An antibody Fv against the beta-like region of a bacterial DNA polymerase

The surface this antibody covered, on the beta-like region of a bacterial DNA polymerase, was formed mainly by two helices. Together they presented a hydrophobic patch, with a pair of arginines along one side.

Target sequence: MAEIAASIRNSVDLFLAAVKTSYPLTAAYLYGSYAKGTATPWSDIDLALILRTFLHDPYEDQVSLMRLAARIDDRIEPLPFTEDTFTPNNPLVYEIQRYGIPWHDESLASDKPRKISHV

Starting Fv: VH: EVQLVESGGGLVQPGGSLRLSCVASGLDFDDYAMSWVRQAPGKGLEWVSAISGKGDKTYYSDSVKGRFTISRDSSMNTLYLQMDSLRVEDTAVYFCARQLKEDKSGFGDPLDQFEYWGQGTLVTVSS VL: QSVVTQPPSVSAAPGQKVTISCSGGSFILVVSTVSWYQQLPGTAPKLLIYDDNKRPSGIPDRFSGSKSGTSATLDITGLQTGDEADYYCGTEDVLKGKAVFGGGTKLTVL

The predicted pose of the binder on its target:
């Protein structure tokens, strides 16, 4: 596992804990530059959020999640999926499954991250 | 002089409709989110609805969603609340309020911090 | 049901200090700021504190706010009989896109 700065880990842990209060979050994946080990201090913190269902629709839910990110750490870029939409047919999902790192913390303690599978 | 002046309250039967208006004068209207806040007799404050400075985003409490419609008219410096399918529980004084801060972005715009308040208009829903 | 909770009443003598609490469940107060309002009998509310601890122009410094974790407080020192009012905390439920108020606290100056 790549070493993640404590401040970044604290921001992501707080964000996911807050998301769980209103959304049926089952898993989260770090992707993009932080997952690849190429991040700089200016890089976005790209998070895929796996929800059992959208609360409204994918657009409105992403706007709400971006509002929360802006209040905690504006580098966080949340992207919501459901289990039905988190499939390798989507090229971004394929990238997340290949390079993504499951995020493990106590806010997700009741659900274990799914094993990333790819070919 | 800074004023928010509500009007349109009155007595209405359950299932009826009313439209509230709030006219702003002496303050910037266009760049600020506006809210309706109500207070039932002898009760506390309850936020009802908000609209962004541009008017492109609207927000509703669960108690009124689907029955009330907030809107604004920049040319008249006026905020509106269309109230349909009224219930006895909607009986309250309705205040118009403007946020303290400019509404700069859809992602970071807070919905609270009400700097200016009108004096309220009474809505009574009774058989 | 408020997502934030206030005591229903507090009282103290003139010249004394009172503290009014505002407690949120979960993370609502961690991710959002708190405002405080004074409502004198028969009047509209008035903003006392915004952004947890800031005073608008014209609010005396004997009114102060603070926030720690899931709790916020309004402190009023040097109590005057004119401070007898209802006090509300307000915040935002960021994810649900809603403003929220506490249930209110009646301050009696005895």

Every structure and outcome here reflects how a structure prediction model saw the interface, and none was measured in a laboratory. Numbering is sequential along each chain. Antibody residues are marked HC (heavy chain) or LC (light chain), and unmarked residues belong to the target.

At the start, the light chain covered the patch. From CDR-L1, LC Phe27 lay across Leu14, Ala17, Ala18 and Thr21, while LC Val31 met Leu68 and Ile72. From CDR-L3, LC Leu95 bridged the helices, LC Val94 rested on Arg67, Leu68 and Arg71, and LC Glu92 formed salt bridges with both arginines. CDR-H3 ran along the second helix.

The first mutant, HC Gly106Tyr/Phe107Tyr/Leu111Glu, ranked far lower than the starting design. Of these CDR-H3 residues, only HC Phe107 had been well engaged, against Val63 and Met66. The mutant could not be placed reliably, so no contact identified the damaging substitution.

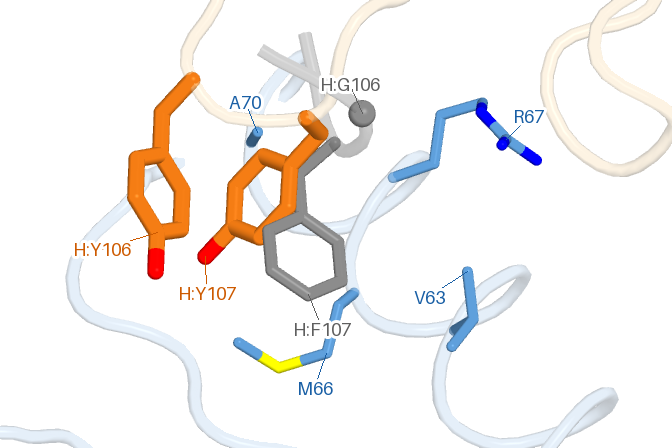
HC Phe107Tyr and HC Gly106Tyr near Val63, Met66, Arg67 and Ala70, with old side chains gray, new ones orange and target residues blue. In every panel, a dashed line is a polar contact in that particular model; the discussion ignores those that don't recur across predictions.

HC Gly106Pro left predicted binding essentially unchanged. Neither residue made lasting contact with the target. HC Phe107 gained a backbone hydrogen bond to Arg67 and HC Pro110 settled against Arg71, but without net benefit, and the starting design remained the incumbent.

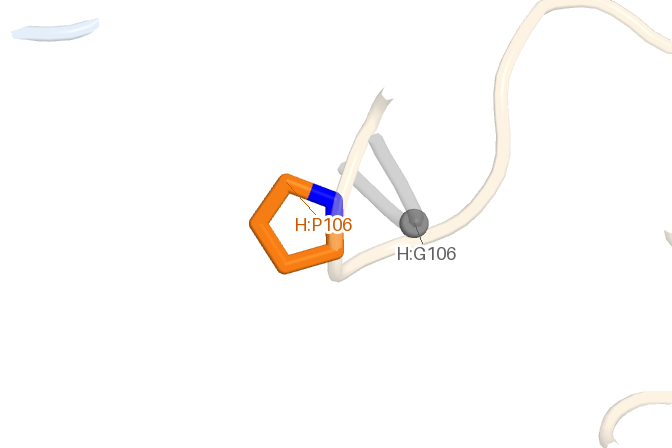
HC Gly106Pro, with the old binder laid onto the new pose and no target residue near enough to draw.

HC Gly108Tyr/Asp109Thr was a poorer predicted binder. The glycine had grazed Arg71, whereas the tyrosine leaned on Arg67, and the backbone hydrogen bond from HC position 109 moved from Arg71 to Arg67. HC Phe107 lost Val63 and LC Leu95 lost Ser64, suggesting that the loop had shifted at the expense of existing packing.

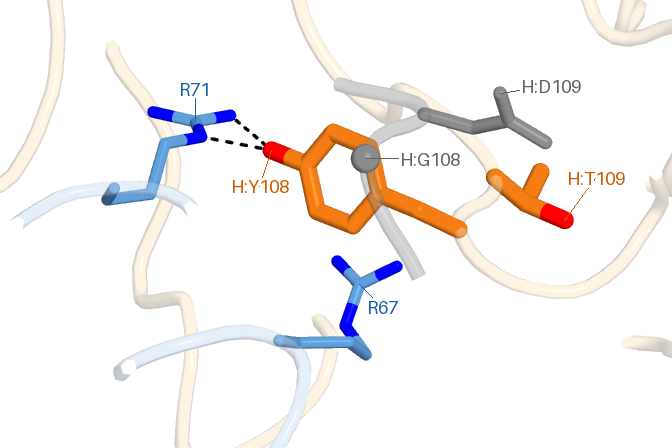
HC Gly108Tyr/Asp109Thr beside Arg67 and Arg71.

With HC Lys57Arg/Phe107Leu and LC Val30Glu, predicted affinity was higher, and this became the incumbent. In CDR-H2, HC Arg57 reached Val63, where the lysine had found no steady partner. HC Leu107 kept Val63 but released Met66, LC Glu30 gave up the valine's contact with Leu14, and LC Leu95 added Val19. The new packing may have outweighed the losses, though no substitution could be credited alone.

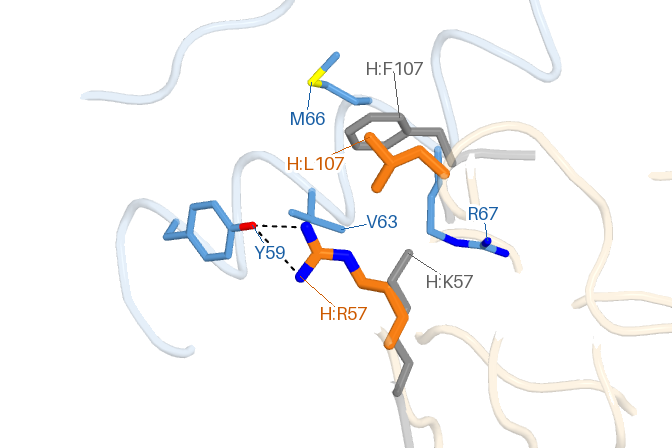
HC Phe107Leu and HC Lys57Arg with target Tyr59, Val63, Met66 and Arg67.

HC Arg57Lys with LC Leu95Ile reduced predicted binding. The restored lysine left Val63 and only brushed Glu60. LC Leu95 had touched Val19, Ser22, Tyr23, Ser64, Leu65 and Leu68, but isoleucine reached just Ala18 and Leu68. Branching nearer the backbone probably suited this recess less well, although the reversion may also have contributed.

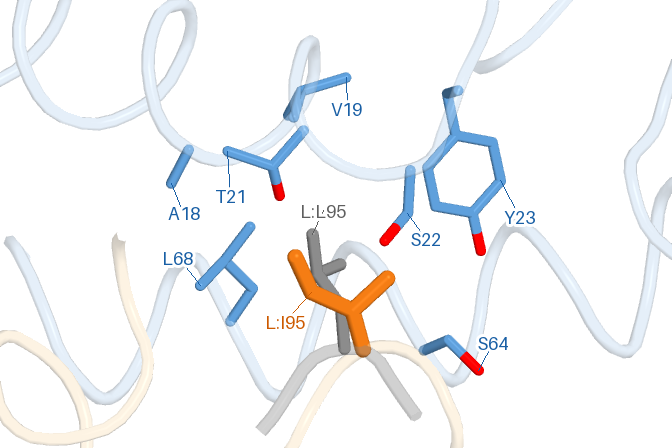
LC Leu95Ile among Ala18, Val19, Ser22, Tyr23, Ser64 and Leu68.

HC Pro110Thr ranked lower than the incumbent. Both residues merely skimmed Arg71, so the contacts offered no explanation. Proline's restricted backbone may have helped shape CDR-H3.

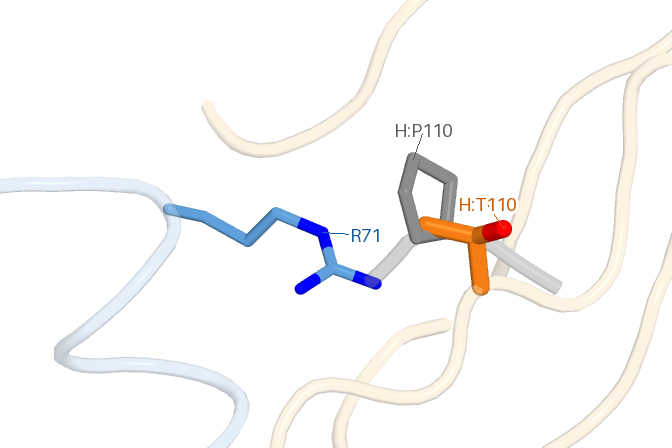
HC Pro110Thr next to Arg71.

For HC Asp109Leu, predicted affinity was far lower. The aspartate had sat at the edge of Arg67 and Arg71, and the mutant had no dependable binding orientation. A purely hydrophobic side chain was plausibly a poor neighbour for these charged groups.

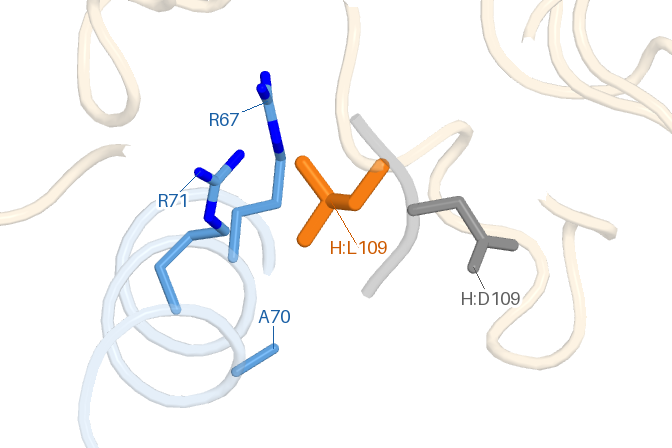
HC Asp109Leu near Arg67, Ala70 and Arg71.

HC Gly106Ser/Leu111Gly with LC Val31Gln made a much poorer predicted binder, whose position on the target was uncertain. The heavy-chain residues had made little or no contact, but LC Val31 had covered Leu68 and Ile72. A longer, polar glutamine there was a likely liability, though a loosened CDR-H3 was also possible.

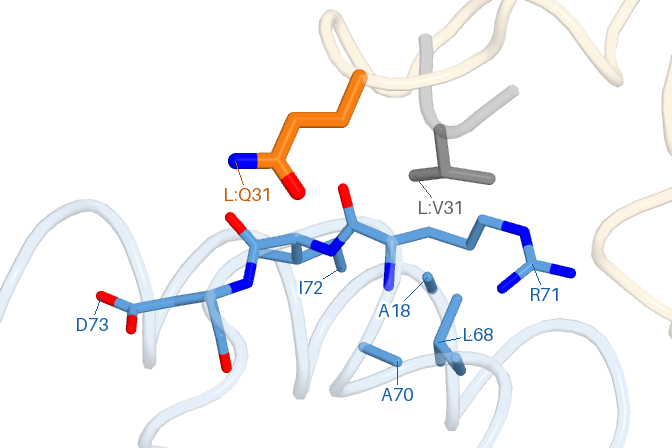
LC Val31Gln, laid onto the earlier design's pose, near Ala18, Leu68, Arg71 and Ile72.

Combining HC Leu111Phe with LC Leu95Asp sharply reduced predicted binding, and no trustworthy complex emerged. HC Leu111 had only grazed Arg67, while LC Leu95 had filled the recess between the helices. The cost of burying a carboxylate there seemed the likelier cause.

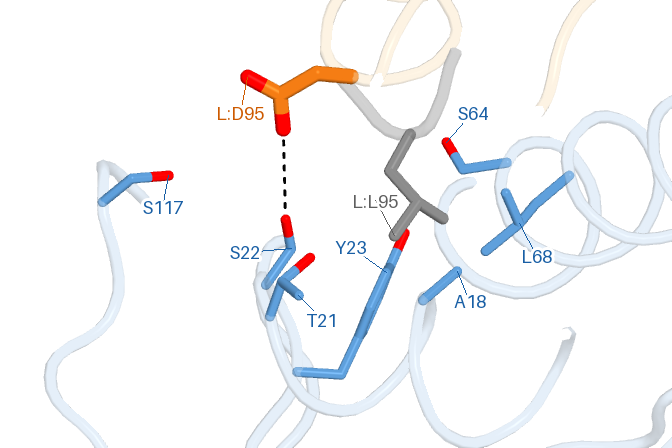
LC Leu95Asp among Ala18, Thr21, Ser22, Tyr23, Ser64 and Leu68.

LC Val31Gly ranked far lower. Removing this one side chain was enough to leave the Fv without a reliable placement, suggesting that hydrophobic cover over Leu68 and Ile72 was central to the interface. Glycine's flexibility may have added to the cost.

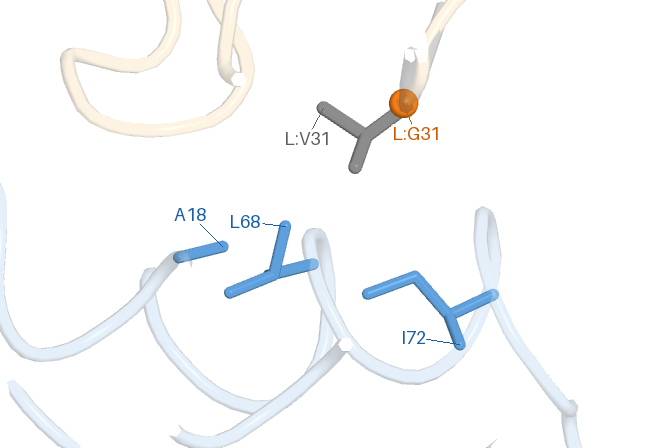
LC Val31Gly, laid onto the earlier design's pose, with Ala18, Leu68 and Ile72.

HC Pro110Met/Leu111Asn with LC Val94Ser was expected to hurt binding badly, and its geometry was unresolved. Serine would hardly replace the valine's packing against Leu68 and the two arginines. However, the mutant also lacked HC Pro110, whose replacement had already been costly by itself.

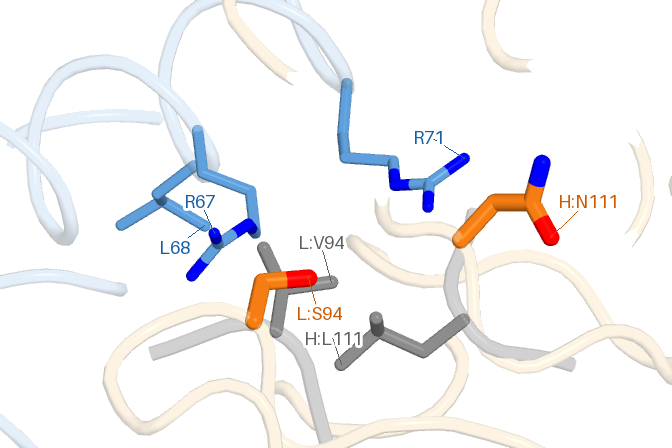
LC Val94Ser and HC Leu111Asn near Arg67, Leu68 and Arg71.

After HC Leu107Arg/Gly108Leu and LC Phe27Arg, predicted affinity was much lower. The new contacts could not be read with confidence, but positive charges had replaced hydrophobic groups at Val63 and on the first helix. Either could have been unfavourable on such nonpolar surfaces.

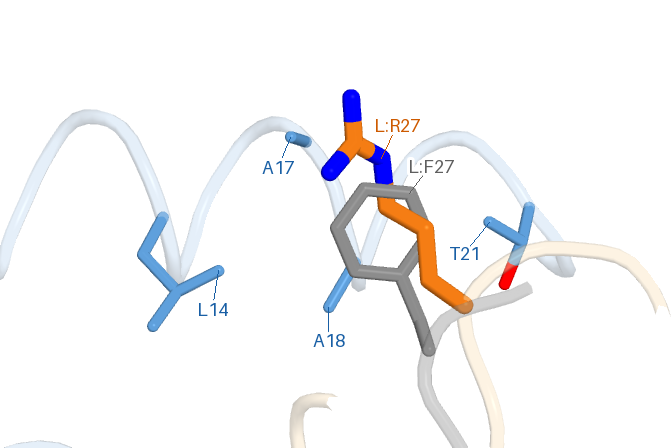
LC Phe27Arg against Leu14, Ala17, Ala18 and Thr21.

HC Asp109Arg with LC Phe27Pro was a far poorer predicted binder, with no well-defined docking. Proline removed the broad ring that had lain over Ala17 and Ala18, and the new arginine may have been repelled by Arg67 and Arg71. The two effects could not be separated.

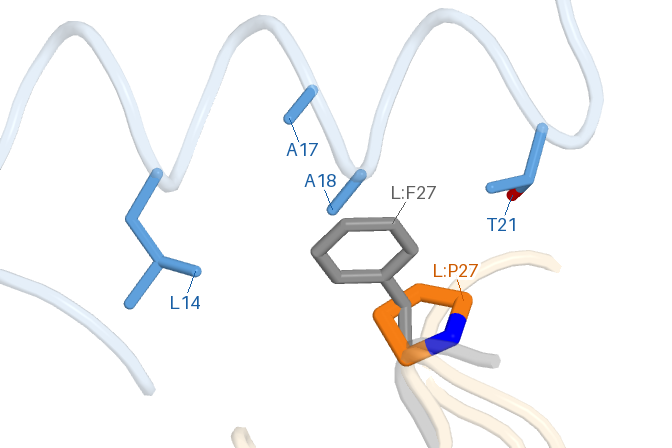
LC Phe27Pro, laid onto the earlier design's pose, with Leu14, Ala17, Ala18 and Thr21.

HC Asp109Thr improved predicted binding and was carried forward. In the incumbent, the aspartate had only lightly touched the arginines, whereas threonine restored the backbone hydrogen bond to Arg71. Negative charge was evidently dispensable here, and a small polar residue may simply have positioned the backbone well.

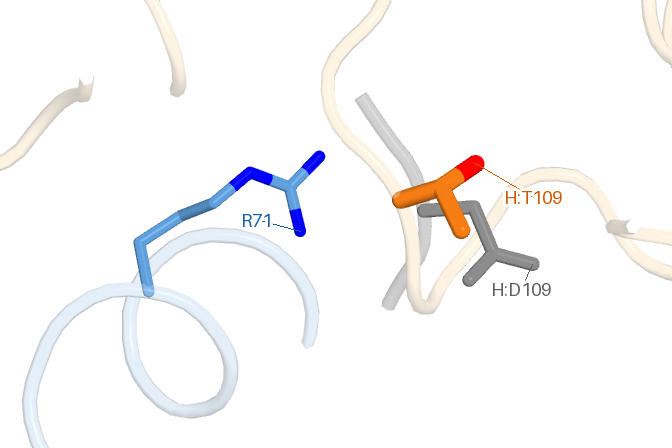
HC Asp109Thr beside Arg71.

HC Gly108Tyr with LC Lys98Arg ranked far lower than the new incumbent. The tyrosine lay on Met66 and Arg67, HC Leu107 lost the hold it by then had on Arg67, and the HC Thr109 hydrogen bond switched from Arg71 to Arg67. Neither residue at LC position 98 engaged the target. The resemblance to the earlier HC Gly108Tyr mutant pointed to an unfavourable loop arrangement.

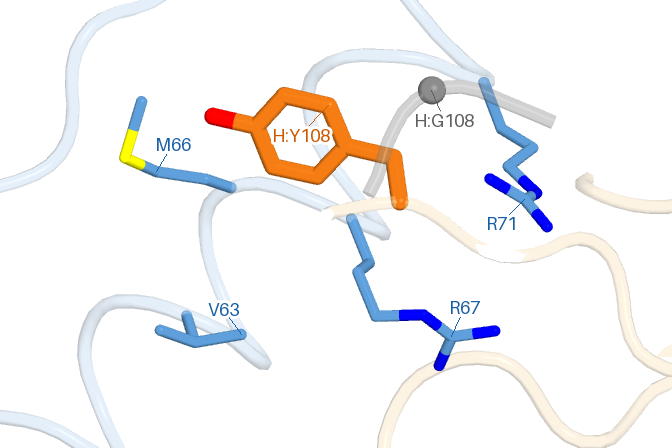
HC Gly108Tyr with Val63, Met66, Arg67 and Arg71.

HC Gly108Tyr/Asp112Pro was a better predicted binder and became the incumbent. This time the tyrosine rested on Ala70 and Arg71 and hydrogen-bonded to the Ala70 backbone. HC Tyr59 and HC Pro110 closed onto Arg67, although HC Thr109 lost its bond to Arg71. Like the aspartate before it, HC Pro112 made no steady contact, so it probably acted through loop shape, steering the ring to a better site.

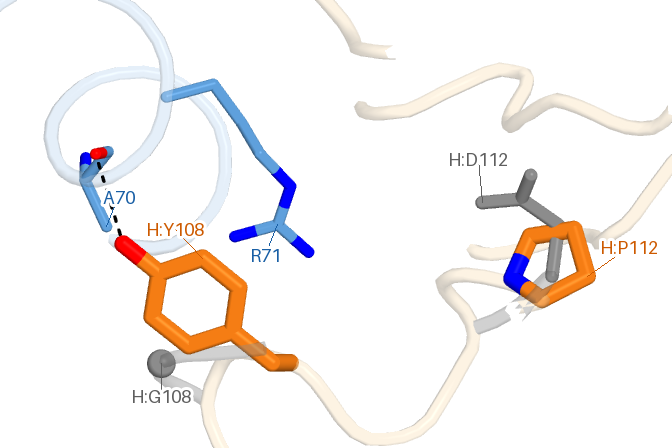
HC Gly108Tyr/Asp112Pro with Ala70 and Arg71.

With HC Tyr108Thr and LC Gly97Asn, predicted binding was greatly reduced. Threonine kept none of the tyrosine's contacts, HC Pro110 lost Arg67 and LC Leu95 lost Leu65. The asparagine hydrogen-bonded to Ser64 and Arg67, where glycine had scarcely reached the latter, but these bonds apparently did not repay the lost packing.

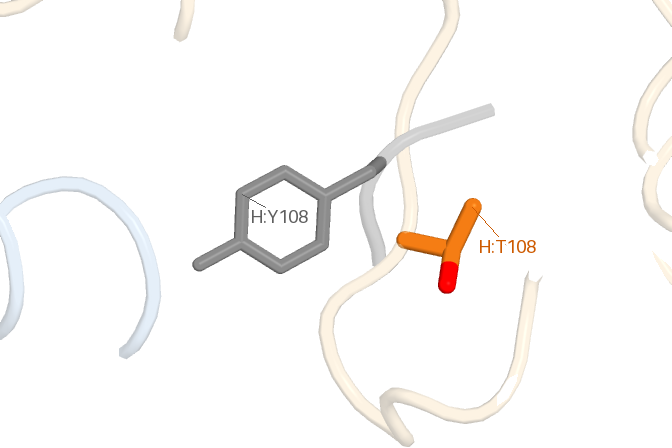
HC Tyr108Thr, with the old binder laid onto the new pose and no target residue near enough to draw.

The best design overall carried HC Lys57Arg/Phe107Leu/Gly108Tyr/Asp109Thr/Asp112Pro and LC Val30Glu. It ranked far higher than the start, with a confidently predicted interface.

Final Fv: VH: EVQLVESGGGLVQPGGSLRLSCVASGLDFDDYAMSWVRQAPGKGLEWVSAISGKGDRTYYSDSVKGRFTISRDSSMNTLYLQMDSLRVEDTAVYFCARQLKEDKSGLYTPLPQFEYWGQGTLVTVSS VL: QSVVTQPPSVSAAPGQKVTISCSGGSFILEVSTVSWYQQLPGTAPKLLIYDDNKRPSGIPDRFSGSKSGTSATLDITGLQTGDEADYYCGTEDVLKGKAVFGGGTKLTVL

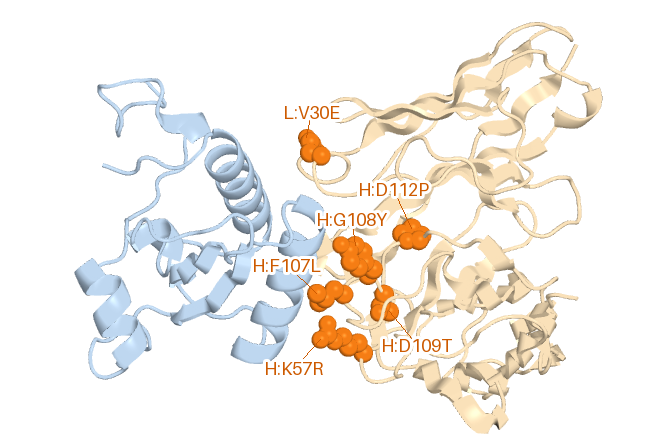
The whole final complex, with the target pale blue, the binder pale orange and side chains that differ from the start as orange spheres.

On this target, the predictions favoured hydrophobic light-chain cover across both helices: an aromatic ring at LC position 27, valines at LC positions 31 and 94, and leucine in the recess at LC position 95. Every mutant that put a polar, charged or much smaller residue at these sites ranked far lower, although only LC Val31 was tested alone.

Along the arginine edge, they favoured packing combined with polar bonds. Arg67 was held by HC Tyr59, HC Leu107, HC Pro110 and LC Val94, while Arg71 took a salt bridge from LC Glu92, a backbone hydrogen bond from HC Leu107 and the ring of HC Tyr108. That tyrosine was favoured only alongside HC Pro112, in a loop with a small polar residue at HC position 109 and proline at HC position 110. The predictions argued against leucine, and probably arginine, at HC position 109, against letting HC Tyr108 crowd Arg67, and against trading established packing for new hydrogen bonds.